# Side-chain changes in a nanobody against L-rhamnose mutarotase

The surface in question is a stretch of helices and loops, bordered by strands, on L-rhamnose mutarotase from Actinomycetes. The binder is a nanobody (VHH) of 120 residues. Every structure here is a computed prediction, and every effect comes from scoring that predicted interface, with nothing measured.

Target sequence: METVALHTRLKPGQEEAYEAAHARIPDDLDAALRAAGVRSWRIWRSGLDLFHVVEVDDYAAMMEKMHGHPADIPWQEKMDEFLDAPLDYDSGSSAAKFVWELP

Starting nanobody: DVQLVESGGGLVQAGGSLGLSCAASGTDISGYLVGWYRQAPGKQREMVATSTYSGRTKYADSAKGRFTISRDNAKNTVYLQMNSLKPEDTAVYYCNYGYSYYAPEGFQYWGQGTQVTVSS

Predicted starting complex, target first:
Amino acid sequence: METVALHTRLKPGQEEAYEAAHARIPDDLDAALRAAGVRSWRIWRSGLDLFHVVEVDDYAAMMEKMHGHPADIPWQEKMDEFLDAPLDYDSGSSAAKFVWELP
Amino acid sequence: DVQLVESGGGLVQAGGSLGLSCAASGTDISGYLVGWYRQAPGKQREMVATSTYSGRTKYADSAKGRFTISRDNAKNTVYLQMNSLKPEDTAVYYCNYGYSYYAPEGFQYWGQGTQVTVSS
Repeated sequence: METVALHTRLKPGQEEAYEAAHARIPDDLDAALRAAGVRSWRIWRSGLDLFHVVEVDDYAAMMEKMHGHPADIPWQEKMDEFLDAPLDYDSGSSAAKFVWELP
Repeated sequence: DVQLVESGGGLVQAGGSLGLSCAASGTDISGYLVGWYRQAPGKQREMVATSTYSGRTKYADSAKGRFTISRDNAKNTVYLQMNSLKPEDTAVYYCNYGYSYYAPEGFQYWGQGTQVTVSS
């Protein structure tokens, strides 16, 4: 069981379209994510910044299962319309480091 | 053990053409979102062209109509054909193979870069 925090960024003007796309994700994508071990995925938006909290059995294993998945391919193409390309993959800019929790 | 090697960079006069390639080893590229990015001195790295799993392509406004991304899965290679080059295209060009836009670093691969210099 892992909790993973992510930071992604929208292109200007895509805020409402992004939110509309997440009002109801496709059923096959929902099923694929659950089968890949995702227990919950929550997203917050502040301006163009998106903050994700993912609860998953094993994040690396989920990424491997989702890679090239028929339900994920059209979803990733849709997200490409909304999201800015990450500019600095060398620093791991999408994944946030855990700092602290109050149990 | 995944390595990406860009080649084809060099010096070219404005209005000229240049073809870049990015050969992958240690993995099969057929399942990746692939892209070309560039970084000019003093600027942030920016997207130039991407190609999705299904082959849908996307271009930065500055590249549309002049640049073409393509992939050859049998050769494990992605290409960027650049035509009508301008001095503002001068940059280090990087290829990227990634699982998704928000994958952790271990699921995205970058090459070392190839220099493109466009003289007037």

Numbering runs sequentially along each chain and follows no antibody scheme. Each variant is made from, and compared with, the best design so far, which I call the template. Changes are always in the nanobody.

## The nanobody's CDR loops

We begin with arginine in place of Phe107, in CDR3. The starting design has no reliable placement on the target, so the phenylalanine has no known partners. With arginine in place, the binder is predicted to underperform the template. Its placement is also uncertain, so contacts cannot explain why.

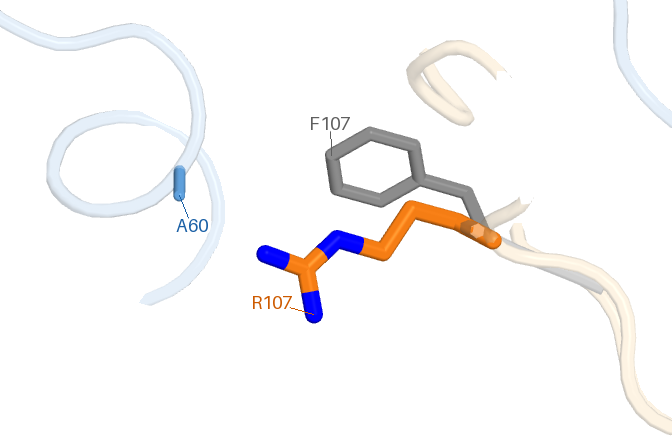
Arginine in place of Phe107 near target Ala60, with the old binder overlaid on the new pose; in close-ups the old side chain is gray, the new one orange and the target's residues blue. In every panel, a dashed line is a polar contact in that particular model; the text counts only contacts that most of the models share.

Next is phenylalanine in place of Pro104, another CDR3 residue without assignable contacts. For this variant, predicted affinity declines. Losing proline could loosen the loop, but there is no dependable pose to check that against.

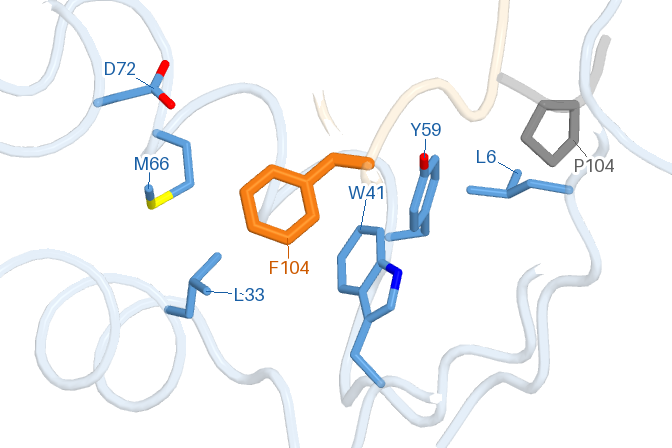
Phenylalanine in place of Pro104 near target Leu6, Trp41 and Tyr59, with the old binder overlaid on the new pose.

Now take serine in place of Tyr32 (CDR1) with phenylalanine in place of Ser54 (CDR2), both with unknown partners. Computationally, this binder binds comparably to the template. Removing a ring from one loop and adding one to another leaves the docking unresolved.

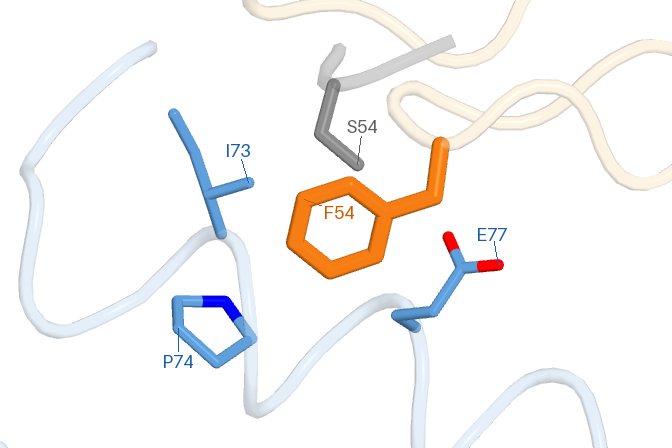
Phenylalanine in place of Ser54, with target Ile73, Pro74 and Glu77.

Position 32 can also grow, with tryptophan in place of Tyr32. With this change, the binder matches the template in the prediction. The larger ring brings no trustworthy pose, and the tyrosine stays.

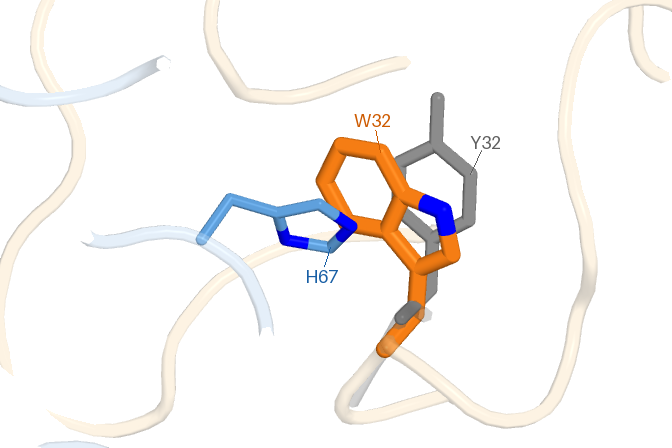
Tryptophan in place of Tyr32, with target His67.

Back in CDR3, phenylalanine in place of Tyr102 comes with serine in place of Pro104, again without contacts to go on. Modelled affinity declines. The placement remains unclear, and the missing hydroxyl cannot be separated from the missing proline.

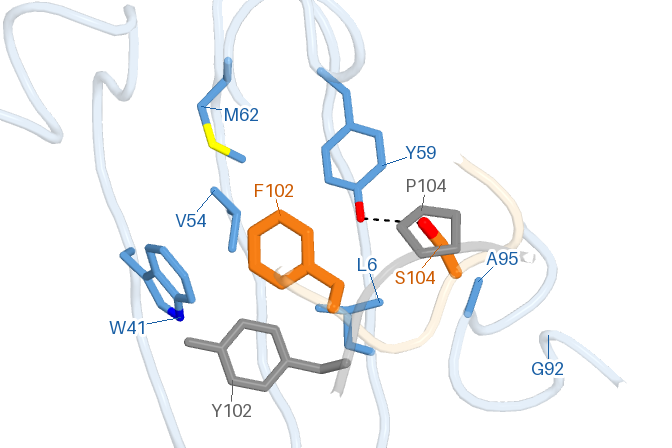
Phenylalanine in place of Tyr102 and serine in place of Pro104, with target Leu6, Trp41 and Tyr59.

In CDR1, one variant has phenylalanine in place of both Gly31 and Leu33, neither of which has known partners. Computationally, it binds favorably compared with the template, and becomes the new template.

The complex now has a credible pose. The binder's Phe31 lies against target Gly68 and Ile73 and forms a backbone hydrogen bond with His67, while its Phe33 rests on target Gln76. Added nonpolar surface may help seat the loop, as may replacing a flexible glycine, but neither change is tested alone.

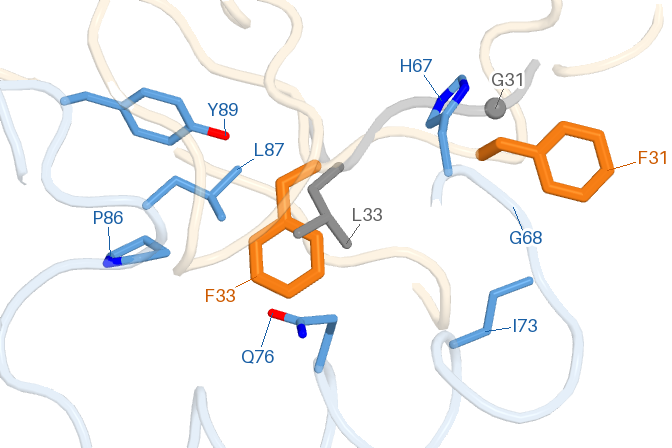
Phenylalanine in place of Gly31 and Leu33, with target His67, Gly68, Ile73 and Gln76.

## The target's helical face

In CDR2, serine in place of Thr52 is paired with glutamine in place of Lys58. The threonine hydrogen-bonds to target Glu77 and leans on Asp80. The lysine forms a salt bridge with that aspartate but sits near the like charge of target Lys11. With both changes, the binder is predicted to underperform the template, and its pose becomes uncertain. Serine keeps the hydroxyl but lacks the methyl group that may hold threonine snugly, though this pair alone cannot assign the loss.

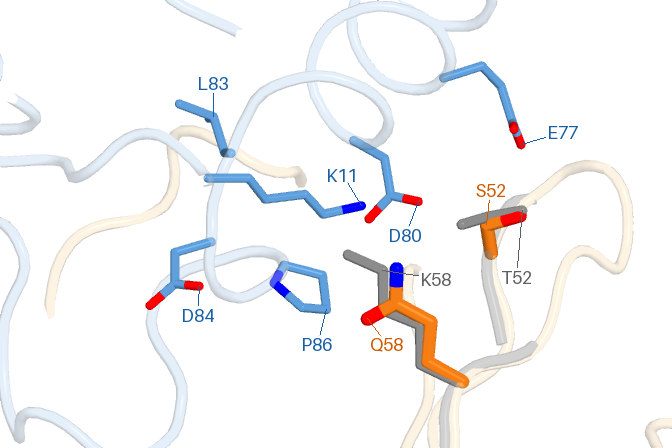
Glutamine in place of Lys58 and serine in place of Thr52, overlaid on the earlier design's pose, with target Lys11, Glu77 and Asp80.

The next variant has serine in place of Phe31 and glycine in place of Ala103. Phe31 meets target His67, Gly68 and Ile73, whereas Ala103 only grazes target Met63 and Ser94. Predicted affinity declines, and no clear pose survives. The larger substitution need not be the cause, since glycine could make CDR3 too flexible.

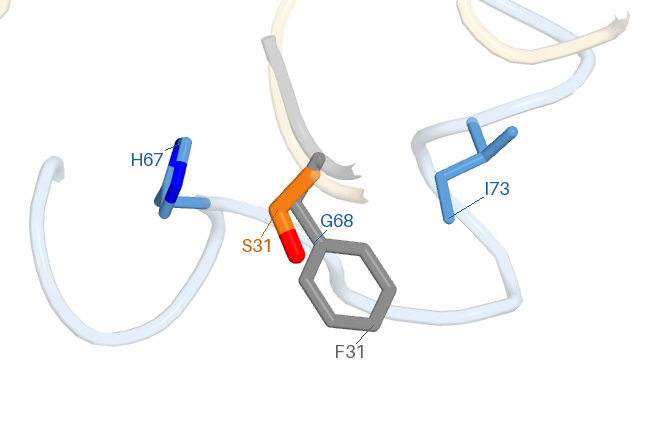
Serine in place of Phe31, with target His67, Gly68 and Ile73.

Consider arginine in place of Phe33 with asparagine in place of Tyr101. Phe33 touches target Gln76. Tyr101 lies across target Met79, Asp80, Leu83 and Pro86, with a hydrogen bond to Asp80 and a backbone one to Gln76. Computationally, this binder binds unfavorably compared with the template and cannot be placed reliably. Asparagine is probably too small and polar to cover the tyrosine's patch, although the arginine may contribute.

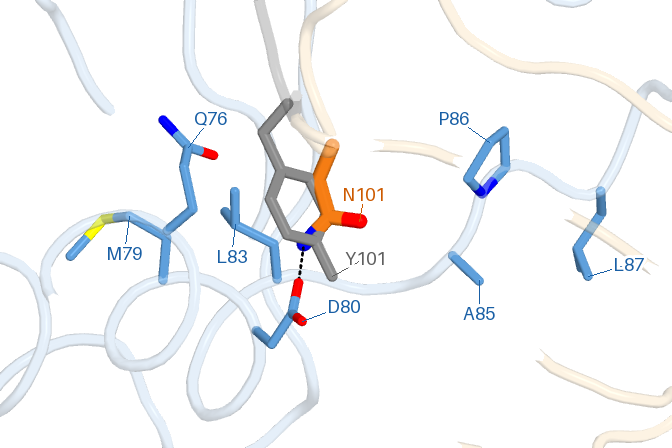
Asparagine in place of Tyr101, with target Gln76, Met79, Asp80, Leu83 and Pro86.

Arginine in place of Phe33 appears again, now with tryptophan in place of Phe107, whose ring sits on target Ala60 and Met63. With these changes, the modelled binder underperforms the template and its docking is unresolved. Arginine is common to both losses, which suggests that position 33 dislikes charge, but tryptophan could also be too bulky.

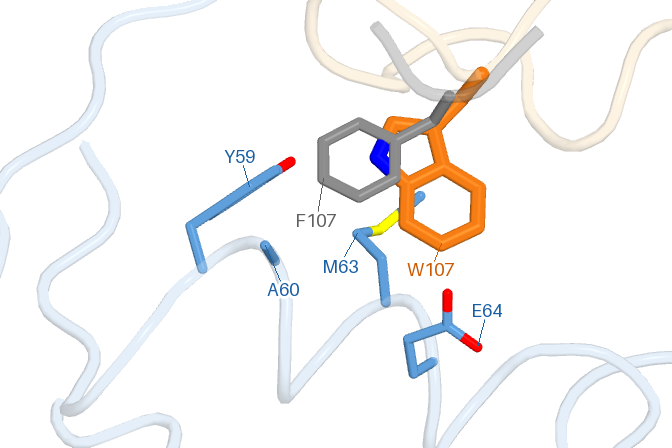
Tryptophan in place of Phe107, with target Tyr59, Ala60, Met63 and Glu64.

Serine in place of Thr52, the neighbor of target Glu77 and Asp80, is next combined with aspartate in place of Tyr102. That tyrosine nestles against target Trp41 and Gln76 and makes a backbone hydrogen bond with Tyr59. Predicted affinity declines sharply, leaving no dependable pose. A carboxylate is probably a poor substitute for a ring beside tryptophan, and the serine may add to the cost.

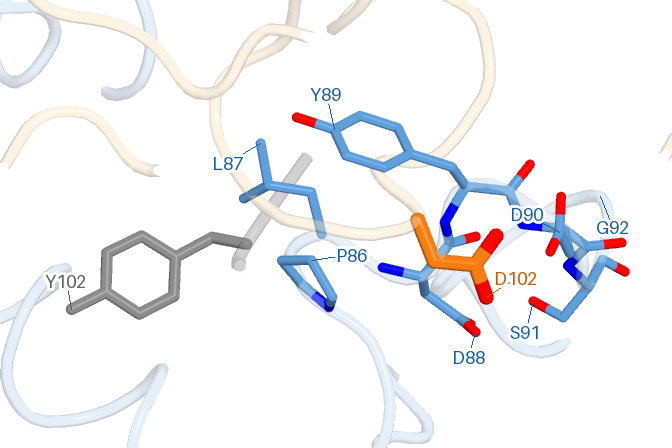
Aspartate in place of Tyr102, overlaid on the earlier design's pose, with target Leu87, Asp88, Tyr89 and Asp90.

Another pair is valine in place of Tyr102, the ring on target Trp41, and histidine in place of the lightly engaged Ala103. Computationally, this binder binds very unfavorably compared with the template, with no settled placement. Being nonpolar may not suffice at 102, since valine lacks tyrosine's reach and flat face. Histidine might also crowd the loop.

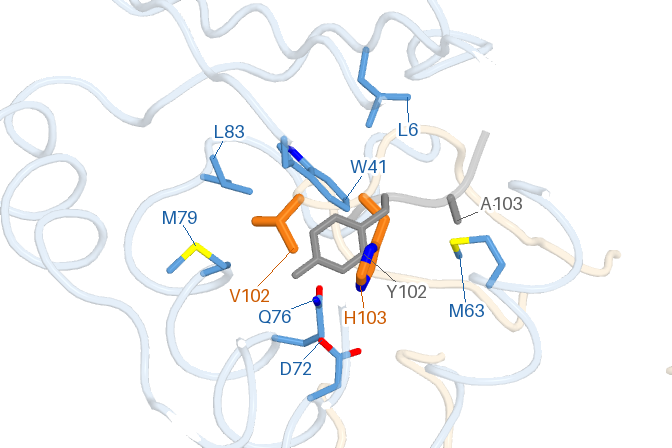
Valine in place of Tyr102 and histidine in place of Ala103, overlaid on the earlier design's pose, with target Leu6, Trp41, Met63 and Gln76.

Then comes leucine in place of Phe33, restoring the original residue beside target Gln76, with arginine in place of Tyr101, the ring over target Met79 and Leu83. The binder is predicted to underperform the template by a wide margin, and its pose is uncertain. Arginine could in principle pair with target Asp80, but probably suits the nonpolar surroundings badly. Undoing Phe33 may matter too.

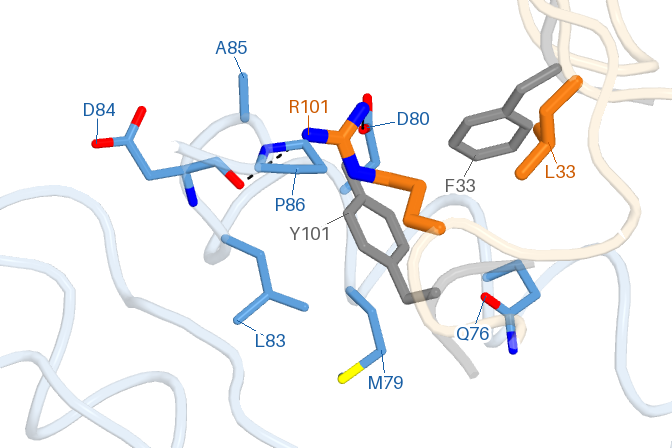
Arginine in place of Tyr101 and leucine in place of Phe33, with target Gln76, Met79, Asp80 and Leu83.

Proline in place of Val34 accompanies threonine in place of Ser100. The valine has no consistent target contact, and the serine touches target Gln76. Computed affinity declines and the placement becomes doubtful. Proline could distort the backbone at the end of CDR1, or threonine's extra methyl could crowd the interface.

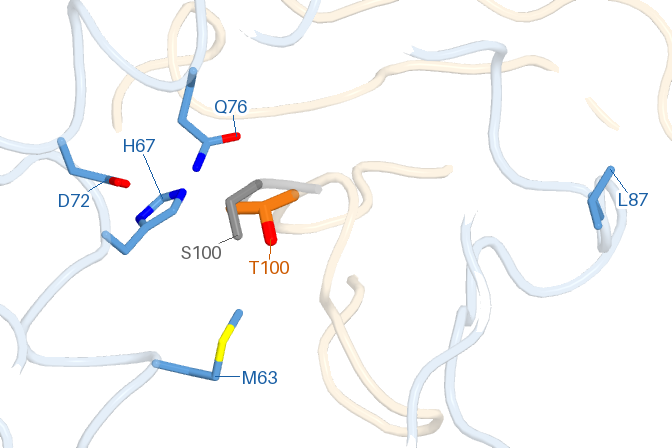
Threonine in place of Ser100, with target His67, Asp72 and Gln76.

## Around target Asp80 and Pro86

Here glutamine in place of Lys58 is paired with methionine in place of Gly98. The lysine sits between attraction to target Asp80 and repulsion from Lys11, while the glycine, in CDR3, makes no lasting contact. Computationally, this binder binds favorably compared with the template, so both changes carry forward.

Gln58 hydrogen-bonds to the side chain and backbone of target Asp80, and Met98 reaches target Pro86. The binder's Pro104 also gains contact with target Met63. Glutamine plausibly keeps a polar link while removing the repulsion, and methionine adds nonpolar contact, though their shares are unknown. The result also casts more suspicion on Ser52 in its earlier pairing with Gln58.

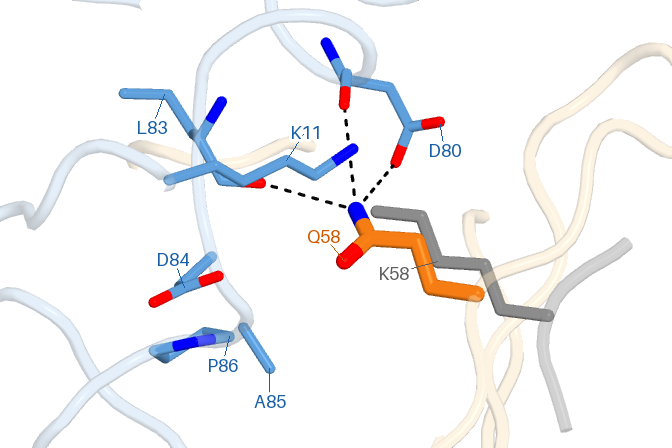
Glutamine in place of Lys58, with target Lys11, Asp80, Leu83 and Ala85.

A single change follows, aspartate in place of Tyr101. In this template the tyrosine covers target Met79, Asp80 and Leu83, hydrogen-bonds to Asp80, and has backbone hydrogen bonds with Gln76 and Ser94. With aspartate in place, the binder is predicted to fall far below the template.

Of those links only the one to Ser94 remains, and the new carboxylate sits close to the like charge of Asp80. The binder's Met98 also loses target Pro86, and its Phe107 loses target Glu64. Repulsion and lost packing are the likely causes, and the packing argument fits the asparagine and arginine variants as well.

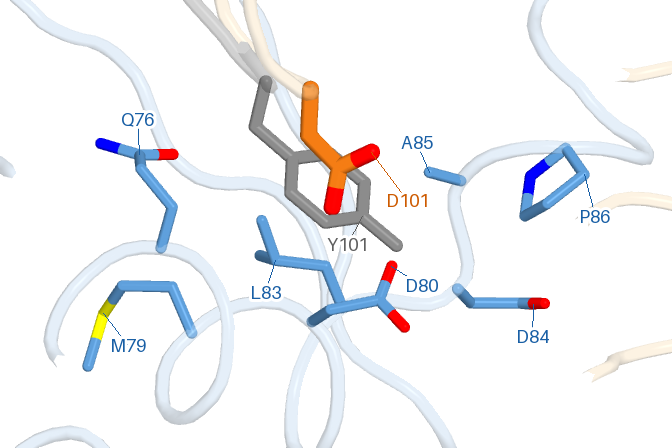
Aspartate in place of Tyr101, with target Gln76, Met79, Asp80 and Leu83.

## The flanks at target His67 and Ala85

Returning to CDR1, we have asparagine in place of Phe31, which lies against target His67, Gly68 and Ile73 and makes a backbone hydrogen bond with His67. Predicted affinity holds steady, and the template keeps its phenylalanine. Asparagine preserves both interactions with His67 while giving up Gly68 and Ile73. The ring therefore seems dispensable in this template, which points toward Gly103 as a cause of the earlier loss with Ser31.

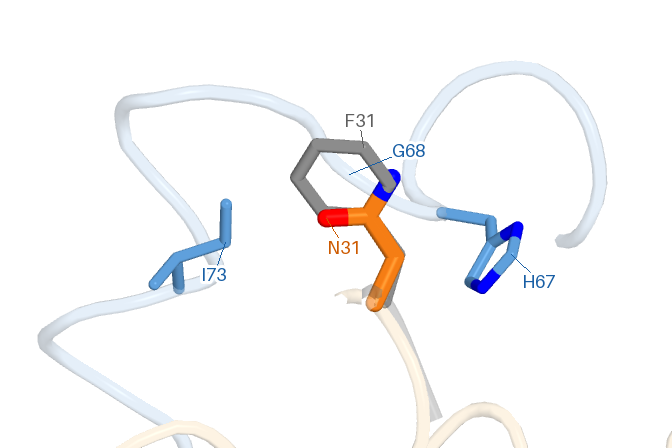
Asparagine in place of Phe31, with target His67, Gly68 and Ile73.

In CDR3, take proline in place of Tyr99. The tyrosine contacts target Met63, Glu64 and His67 and hydrogen-bonds to Glu64. Computationally, this binder binds very favorably compared with the template, and replaces it.

Pro99 touches only Met63, so its own contacts do not explain the gain. Elsewhere, the binder's framework Tyr37 gains a hydrogen bond to the backbone of target Pro86, its Glu105 meets target Ser93, and its Phe107 meets target Tyr59. In exchange, binder Tyr101 loses its bond to target Ser94, and Pro104 and Phe107 leave target Met63 and Glu64, respectively. My inference is that a smaller, rigid residue lets CDR3 settle into a better overall fit.

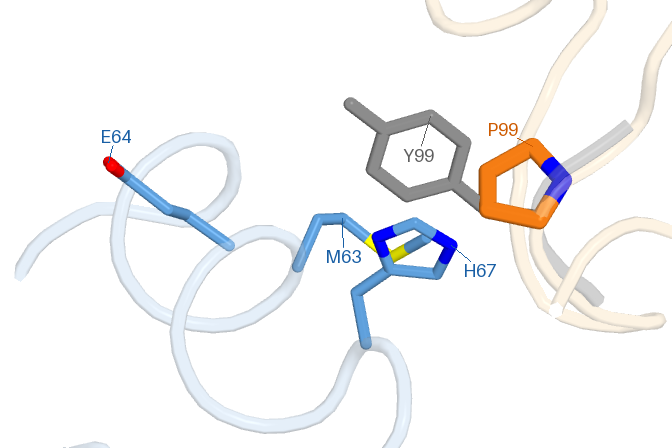
Proline in place of Tyr99, with target Met63, Glu64 and His67.

Tryptophan in place of Gln58 is tried with asparagine in place of Glu105. The glutamine now hydrogen-bonds to target Asp80 and the backbones of Leu83 and Ala85, and rests against Ala85. The glutamate touches target Ser93. With both changes, the binder is predicted to underperform the template heavily.

Trp58 contacts only target Lys11, whereas Asn105 stays on Ser93 and adds a hydrogen bond to its backbone. The lost polar network at 58 is the likelier cause, although the changes are not separated.

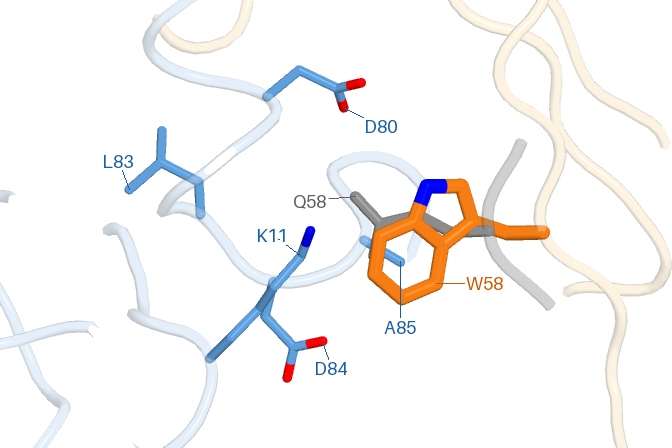
Tryptophan in place of Gln58, with target Lys11, Asp80, Leu83 and Ala85.

## The whole interface

The best design carries Phe31, Phe33, Gln58, Met98 and Pro99. It has a confidently modelled interface and is predicted to bind far better than the starting nanobody.

Final nanobody: DVQLVESGGGLVQAGGSLGLSCAASGTDISFYFVGWYRQAPGKQREMVATSTYSGRTQYADSAKGRFTISRDNAKNTVYLQMNSLKPEDTAVYYCNYMPSYYAPEGFQYWGQGTQVTVSS

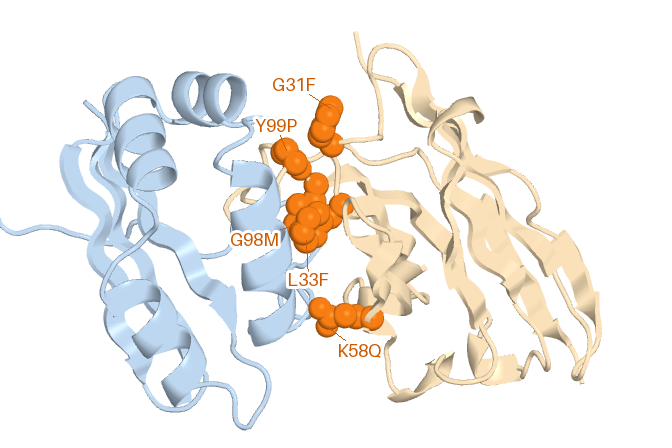
The final complex, with the target pale blue, the binder pale orange and side chains that differ from the start shown as orange spheres.

The predictions favor aromatic residues at the center of the binder's interface: Tyr101 over target Met79, Asp80 and Leu83, Tyr102 against target Trp41, and Phe33 on target Gln76 and Asp80. The evidence is firmest for Tyr101, the only one of these changed alone.

Around the target's acidic Glu77 and Asp80, they favor hydrogen-bond donors, supplied by the binder's Thr52, Ser54, Arg56 and Gln58. A neutral amide appears to suit 58, near target Lys11. Nonpolar Met98 and Phe107 cover target Pro86 and the Tyr59–Ala60 patch, respectively, and compact, rigid proline is preferred to tyrosine at 99. Position 31 accepts either phenylalanine or asparagine beside target His67.

Above all, the predictions argue against a negative charge at binder position 101. Less certainly, since these come from paired changes, they discourage losing the ring at 102, arginine at 33, serine at 52 and a bulky aromatic at 58.